# A nanobody against the helical face of a RelE/StbE interferase

The site on this Bacillaceae mRNA interferase, RelE/StbE, posed a mixed chemical problem. Its helices displayed greasy side chains among lysines, an arginine and a glutamine, and an adjoining loop offered hydrogen-bonding groups. A binder had to cover the nonpolar surface without leaving the polar groups around it stranded.

Target sequence: MKDIQKEIEKLNEYLLRFHTQVFFSRNSLQDFKSYSKGQRKQILALIVKQAMKGAMLKPKGNGNQLHPPLHQFAKIKPKSMSLRVIYRLVEKDEIVEMQIIAIGPRDRNEVYEMAKSRIHLFFEEIQQRGT

Starting nanobody (VHH) sequence: EVQLVESGGGLVEAGGSLRLSCVASGLTSGNSTMAWFRQVPGQEREFVSHITLSGGSTYYADSVKGRFTISRDNAKNAMYLQMNELKPDDTAVYYCAAVPVDLDGDVDEELYPFWGQGTQVTVSS

Backbone model:
């Protein structure tokens, strides 16, 4: 309803104690906003859970790795929801950042095509953040 | 690190009562949800109840409504499940779970990253 970015910022403040951060690209933020309030909370829980698994399993944290050109990405595929989340994990100084590129329909080709079309802009965004 | 420790399980006759406790460490009362799930060996884990730690909003599975009451004590980082009118079908291992998001009636176990070791509840006829 209000400022979804502020909601994400508050979540990130909370997640710092777990050495975890979540980042949405501009495109993936629009995907997220297109879901209902209840679905957005569920998506956040799944993203947090995956990010914490990465932090806890430090050498490896991406369950479902993807094939080129998305080989730097993985997916969250909940059993009970009709969506997929495509993300990339970055570890630095014991902080894990889950960088979301796309959230889209469970149709396995649609969300992958969304992510593929966004790769260039996504990495430009990451670079401009000065991560 | 988040750790969840359950207690209060045991053997009780049908119609009796038990109170389960779960103490969390490393989890703050902010935007968090704690839940109870249960599992009979060989079956899928079943949602029982959850409570948000910030607002105290509760949600129950239909099978336990009116018999079970979930509550919280944020000062102790604890969640409780008062189980009344117990039936043999309530026999299971009960698990505490947590997630740092305020869920709203969501019953799916896949939403919870943190889990306790479980406590056995056995209801005899």

Residues were numbered sequentially along each chain, not by an antibody scheme. All structures and binding effects described here came from computation, and none was measured at the bench. Each design was made by mutating the running best, initially the starting nanobody, and was compared with it.

## CDR3 along the helix and loop

The first design carried E110S in CDR3. The original glutamate lay against target L46 and P78, hydrogen-bonded to S80 and the backbone of K79, and used its own backbone to bond with K49. Predicted affinity fell, and the variant could not be placed reliably on the target. Serine was probably too short to reach the loop while covering L46, and it also gave up a negative charge in a lysine-rich neighborhood.

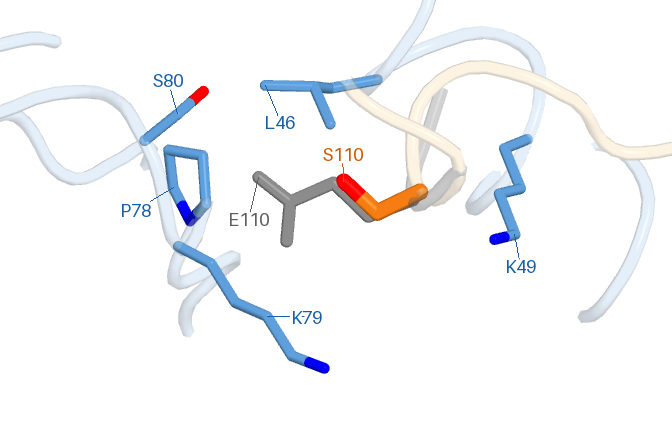
E110S is shown with the old side chain in gray, the new one in orange, and target L46, K49, P78, K79 and S80 in blue. Only one of the repeated predictions is pictured each time, with dashes for its possible hydrogen bonds; the text follows the consensus of the predictions, so the two can differ.

V101D/E110Y/L111W changed three CDR3 residues. V101 had nestled against target K41, L44 and A45, E110 had bridged helix and loop, and L111 had covered Q42, A45 and L46. This design was expected to be a much weaker binder, and no trustworthy binding mode emerged. A charge on a nonpolar patch, the loss of the glutamate and crowding by two aromatic rings were all plausible causes, but they could not be separated.

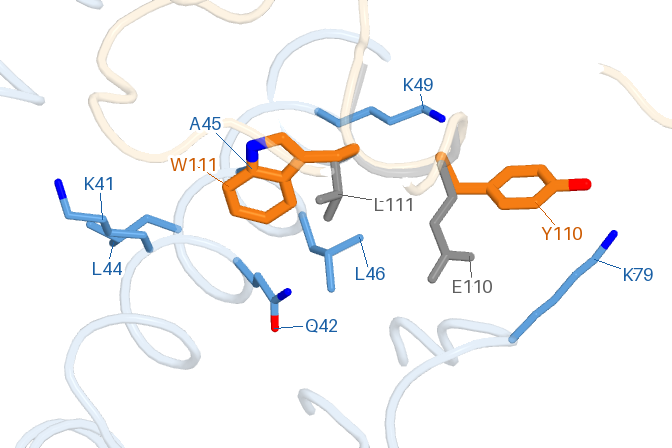
E110Y and L111W are overlaid on the earlier pose, near target Q42, A45, L46, K49 and K79.

D102Y/E110L replaced two CDR3 acids. Binder D102 had bonded through its backbone to target K41, while E110 held the K79–S80 loop. The pair was predicted to destabilize the complex severely, leaving its geometry uncertain. Leucine could in principle cover L46, but its side chain could not hydrogen-bond to the loop. The tyrosine's share of the damage remained unknown.

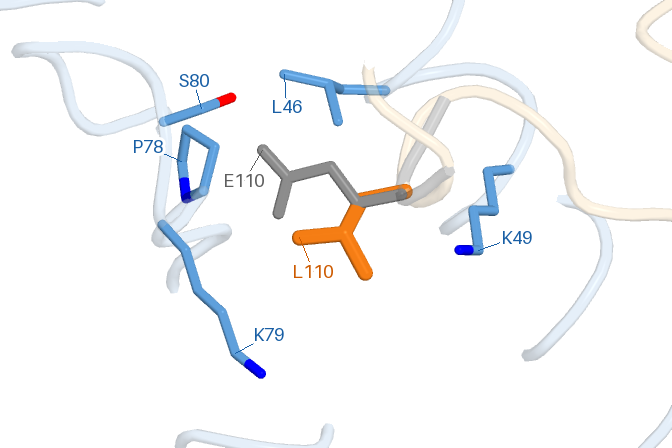
E110L is superimposed on the earlier pose beside target L46, K49, P78, K79 and S80.

Y112W enlarged a CDR3 aromatic residue that only grazed target K49. Predicted affinity was essentially unchanged, so the starting nanobody remained the running best. Tryptophan made the same marginal contact, and binder L103 settled against target K41. One large, mostly nonpolar ring apparently served about as well as another.

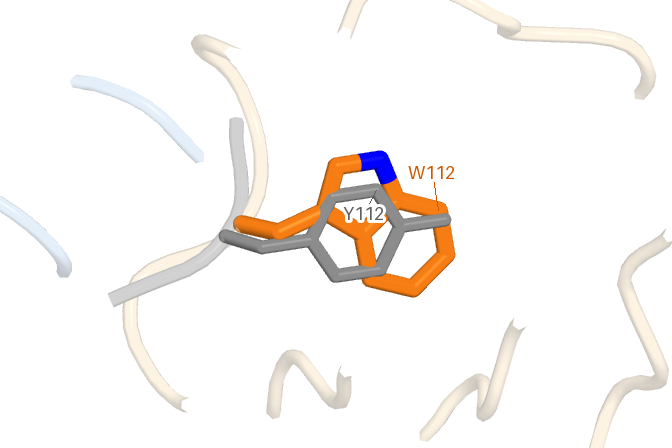
Y112W is shown with no target residue near enough to draw.

## CDR1 and the central CDR3 contacts

T28K/L111T paired a CDR1 mutation with one in CDR3. T28 had only brushed target Y14 and R17, whereas L111 had rested on Q42, A45 and L46. The design underperformed badly in silico and had no dependable pose. Threonine may have left the helix poorly covered, and lysine may have been repelled by R17. Either could have been responsible.

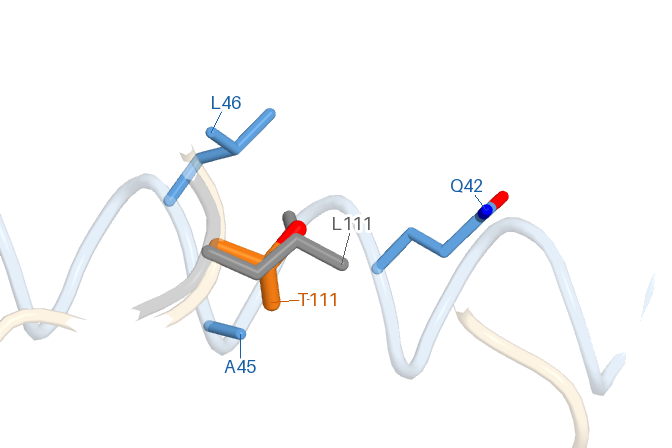
L111T is shown against target Q42, A45 and L46.

N31G removed a CDR1 side chain that had no persistent contact with the target. Predicted affinity rose, and this design became the running best. The glycine did not engage the target either, although binder L103 now leaned on target K41. That contact had also appeared with Y112W, without benefit, so it was an incomplete explanation. Glycine might have let CDR1 adopt a more comfortable backbone conformation.

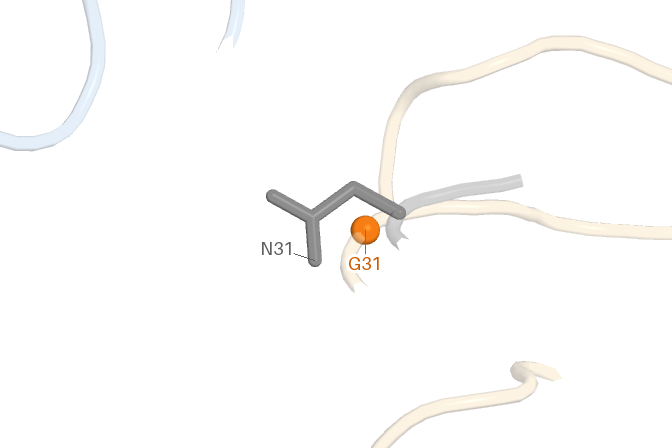
N31G is shown, with no target residue within drawing range.

On the N31G background, P100W/V101T/L111R altered the nonpolar center of CDR3. P100 had sat against target Y14 and V48, V101 against K41, L44 and A45, and L111 against Q42, A45 and L46. Predicted affinity dropped steeply, and the model found no convincing arrangement of the two chains. Together the mutations put bulk, a hydroxyl and a positive charge where compact hydrocarbon had been. That combination probably spoiled the fit, though no single mutation could be blamed.

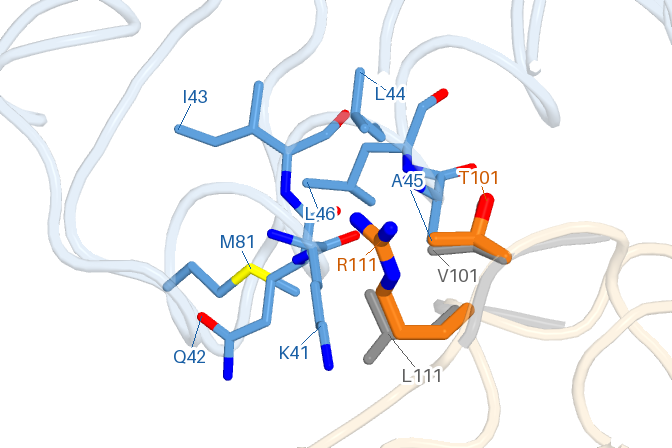
L111R and V101T are laid onto the earlier pose, with target K41, Q42, L44, A45 and L46 among the residues drawn.

T28P/D108N returned to the CDR1 threonine at the fringe of target Y14 and R17, and neutralized a CDR3 aspartate that hydrogen-bonded to target S80. The pair was predicted to stabilize the complex and was carried forward with N31G. P28 now made real contact with Y14 and R17, N108 kept the bond to S80, and binder L103 lost its contact with K41. Proline can lie against an aromatic ring while stiffening its own loop, which offered a reasonable explanation. The asparagine could also have contributed, since neither mutation was tested alone.

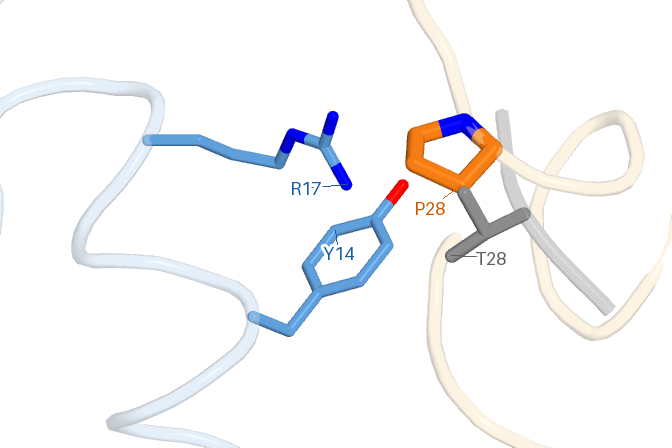
T28P is shown next to target Y14 and R17.

## Position 113 and the rim of the interface

S32A/P113V combined a CDR1 position that stayed clear of the target with a CDR3 proline resting on target K49. The design performed about as well as the running best in silico and was not kept. A32 remained out of contact, and V113 took over the packing on K49. The backbone of binder Y112 gained a hydrogen bond to K49, while binder L27 came away from target Y14. The gain and loss may have offset each other.

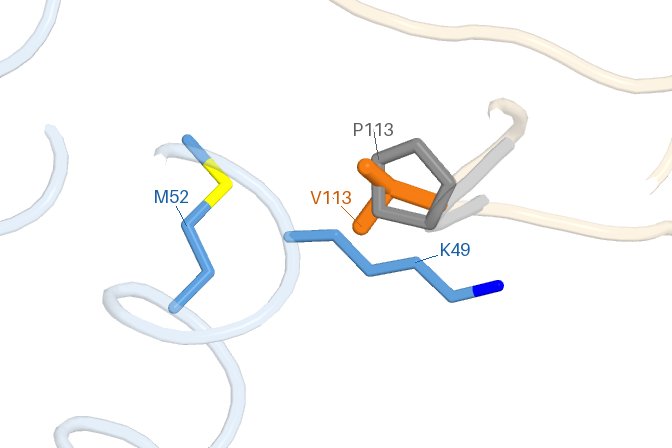
P113V is shown beside target K49 and M52.

T52I/S57R/P113V joined the same exchange of the proline on K49 to two CDR2 mutations, at binder positions with no lasting target contact. This design was expected to be a stronger binder, and it became the running best with all three mutations. I52 and R57 still made no steady contact, and V113 lay on K49. The backbones of binder G26 and Y112 gained hydrogen bonds to target Y14 and K49, respectively. Meanwhile binder V2 left target F18, L27 left Y14, and P28 left R17. Because P113V had brought no gain alongside S32A, it could not simply be given the credit. The CDR2 changes may have acted indirectly on the neighboring loops.

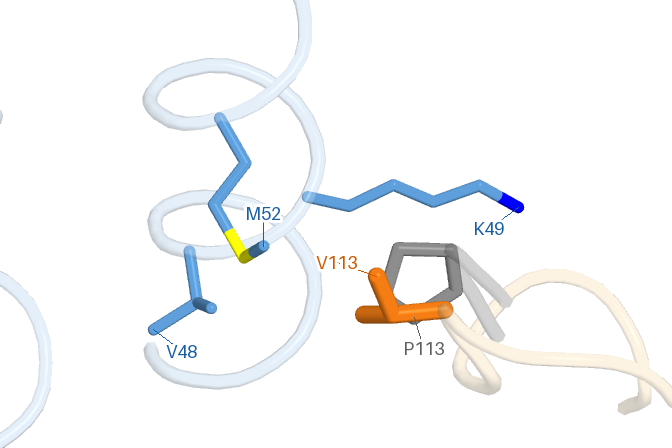
P113V is shown with target V48, K49 and M52.

G105R added a long cationic side chain at a CDR3 position that had not engaged the target. Predicted affinity held level, and the mutation was set aside. The arginine found no steady partner, though binder V2 regained target F18 and the D102 backbone bonded to target K41. The new charge was probably tolerated because it stayed away from the basic surface.

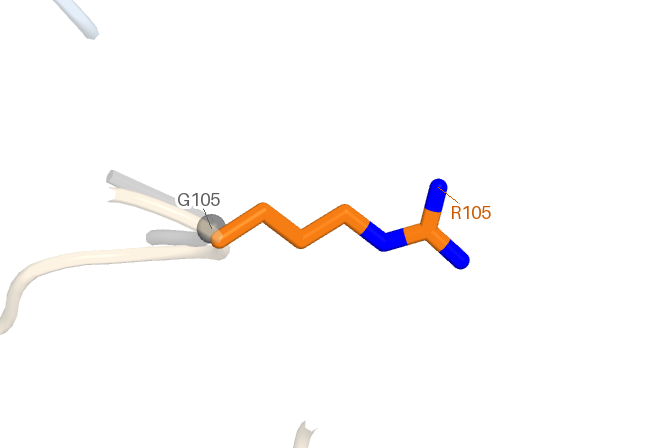
G105R is shown without target residues, as none lay close enough.

G26S changed a CDR1 glycine whose backbone, in the running best, hydrogen-bonded to both target Y14 and R17. The mutation was predicted to leave the stability of the complex about the same, and it was not retained. Serine kept the bond to Y14 but not the one to R17, and binder V2 again touched target F18. This edge seemed able to trade one modest contact for another.

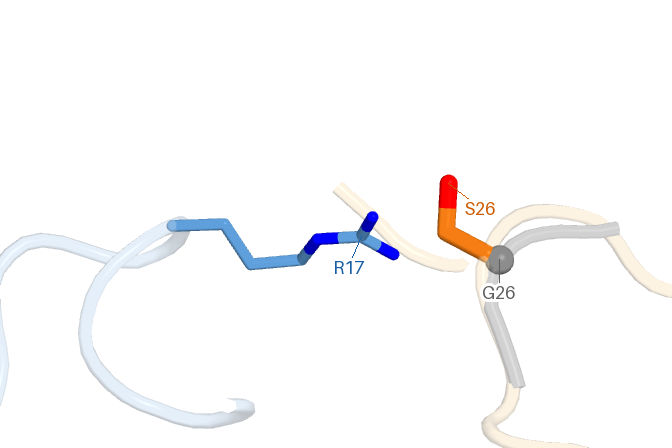
G26S is shown near target R17.

L53R placed a charge in CDR2, where the binder's leucine had made no consistent target contact. The design neither outperformed nor underperformed in silico, and the running best stood. Arginine also stayed out of the interface, suggesting that this side chain had little bearing on recognition.

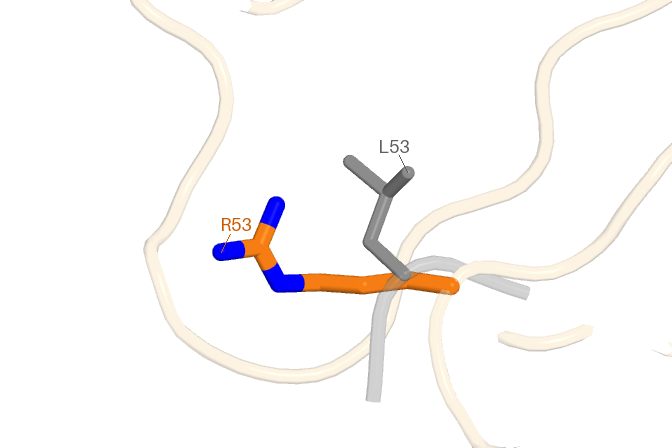
L53R is shown, with the target too distant to appear.

## CDR3 beside target Q42, K49 and S80

Y112R replaced the CDR3 tyrosine whose backbone now hydrogen-bonded to target K49. Predicted affinity fell sharply, and no reliable pose was obtained. A backbone bond does not require a particular side chain, so the listed contact alone did not explain the loss. Arginine may have been repelled by target K49 and K53, or the loop may have needed a nonpolar residue here to hold its shape.

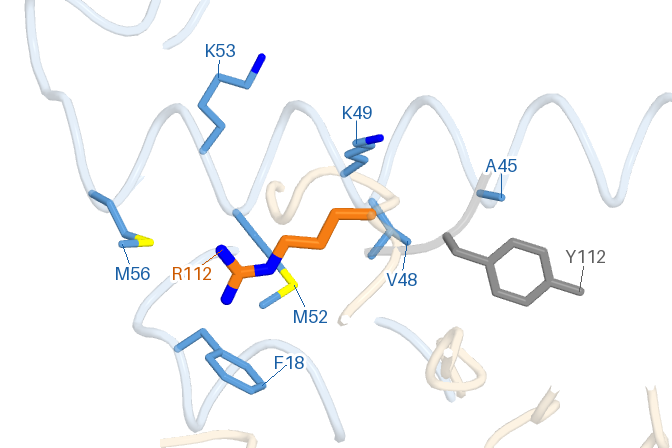
Y112R is overlaid on the earlier pose, among target residues including F18, V48, K49, M52 and K53.

D106I/L111W/Y112E changed three CDR3 contacts. D106 had both touched and hydrogen-bonded to target Q42, L111 had covered Q42, A45 and L46, and Y112 had made the backbone bond to K49. The combination was predicted to be strongly destabilizing, and its placement on the target was unresolved. Tryptophan may have crowded the helix, and glutamate again put a charge at position 112. The individual effects were not isolated.

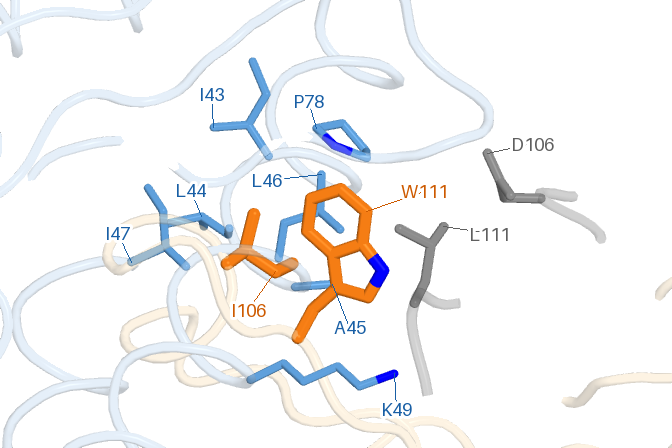
L111W and D106I are superimposed on the earlier pose, with target A45, L46, K49 and P78 among those drawn.

D106L/N108G/Y112I removed the CDR3 side chains that hydrogen-bonded to target Q42 and S80, along with the tyrosine whose backbone bonded to K49. This design was expected to bind about as well as the running best, and it was not adopted. L106 only skimmed Q42, G108 had no steady contact, and I112 preserved the backbone bond. Binder L103 moved onto Q42, while E110 lost its packing on L46. The hydrogen bonds from positions 106 and 108 therefore looked dispensable, at least in this combination. Isoleucine's acceptability also fitted the idea that position 112 needed nonpolar bulk more than an aromatic ring.

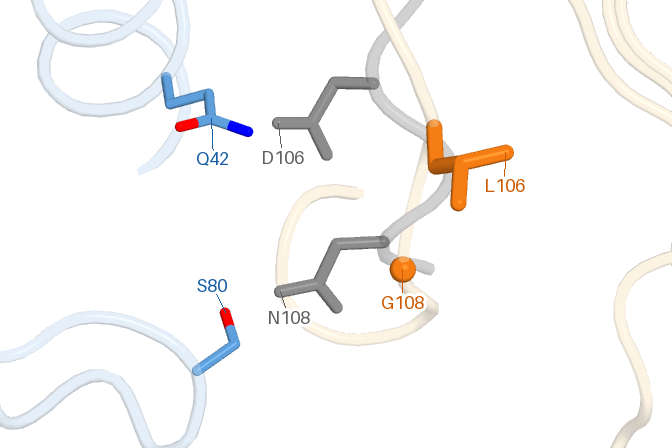
D106L and N108G are shown with target Q42 and S80.

N108T/E110R/L111Y reworked the CDR3 segment spanning helix and loop. N108 had bonded to target S80, and L111 had covered Q42, A45 and L46. E110 had packed against L46 and P78 and bonded to K49, K79 and S80. The design underperformed by a wide margin in silico. Y111 kept the leucine's partners, and R110 retained L46 and the backbone bond to K49, but neither R110 nor T108 held the target loop. New contacts from binder V2 and F114 to target F18 did not compensate. Since losing the N108 bond had been tolerated before, charge reversal at position 110 was the leading suspect, although the tyrosine could not be cleared.

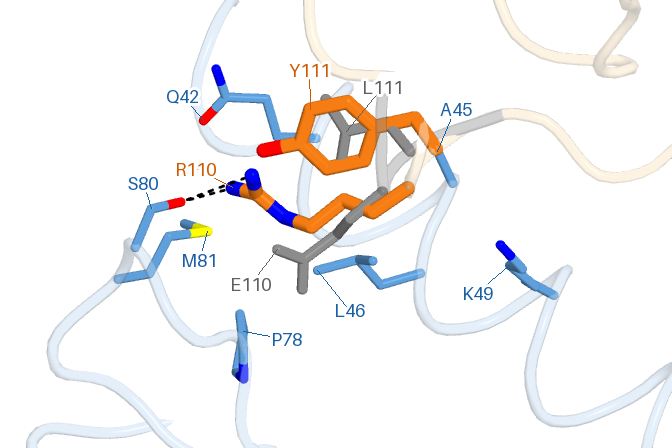
E110R and L111Y are shown against target Q42, A45, L46, K49, P78 and S80.

## The complex as a whole

The best design overall was the one that introduced T52I/S57R/P113V, on top of N31G and T28P/D108N. Its predicted affinity was far higher than that of the starting nanobody, and its modelled interface was moderately confident.

Final nanobody sequence: EVQLVESGGGLVEAGGSLRLSCVASGLPSGGSTMAWFRQVPGQEREFVSHIILSGGRTYYADSVKGRFTISRDNAKNAMYLQMNELKPDDTAVYYCAAVPVDLDGDVNEELYVFWGQGTQVTVSS

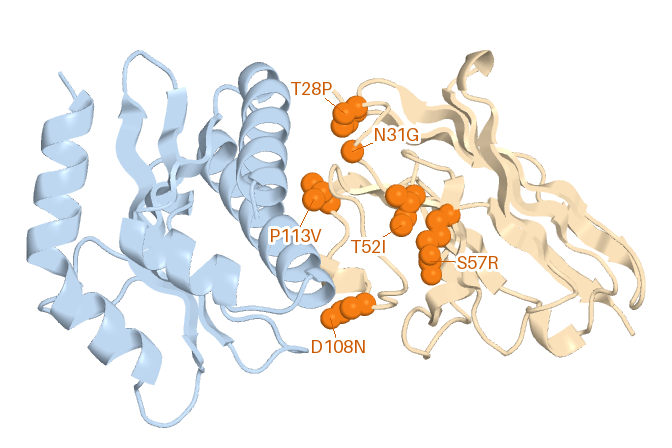
The whole final complex is shown with the target in pale blue, the binder in pale orange, and side chains that differ from the start as orange spheres.

## What the predictions favored at this site

CDR3 carried most of the interface. The predictions favored compact nonpolar residues along the target helix: binder V99 on A45, P100 on Y14 and V48, V101 on K41, L44 and A45, and L111 on Q42, A45 and L46. Binder L103, V113 and F114 extended this cover to target K41, K49 and M52. Every design that changed position 100, 101 or 111 fared much worse, although each also carried other mutations.

The clearest polar preference was for glutamate at binder position 110, reaching the target's K79–S80 loop. Position 112 accepted tyrosine, tryptophan or isoleucine, while positions 106 and 108 appeared more forgiving. In CDR1, the predictions favored glycine at 31 and, as part of a pair, proline at 28 against target Y14. The CDR2 residues I52 and R57 belonged to a favorable combination without any steady contact of their own.

The changes to avoid, by these predictions, were replacing E110, charging position 112, and putting bulky or polar groups into the snug contacts along the helix. Added positive charge was tolerated where it stayed clear of the target, as at binder positions 53 and 105.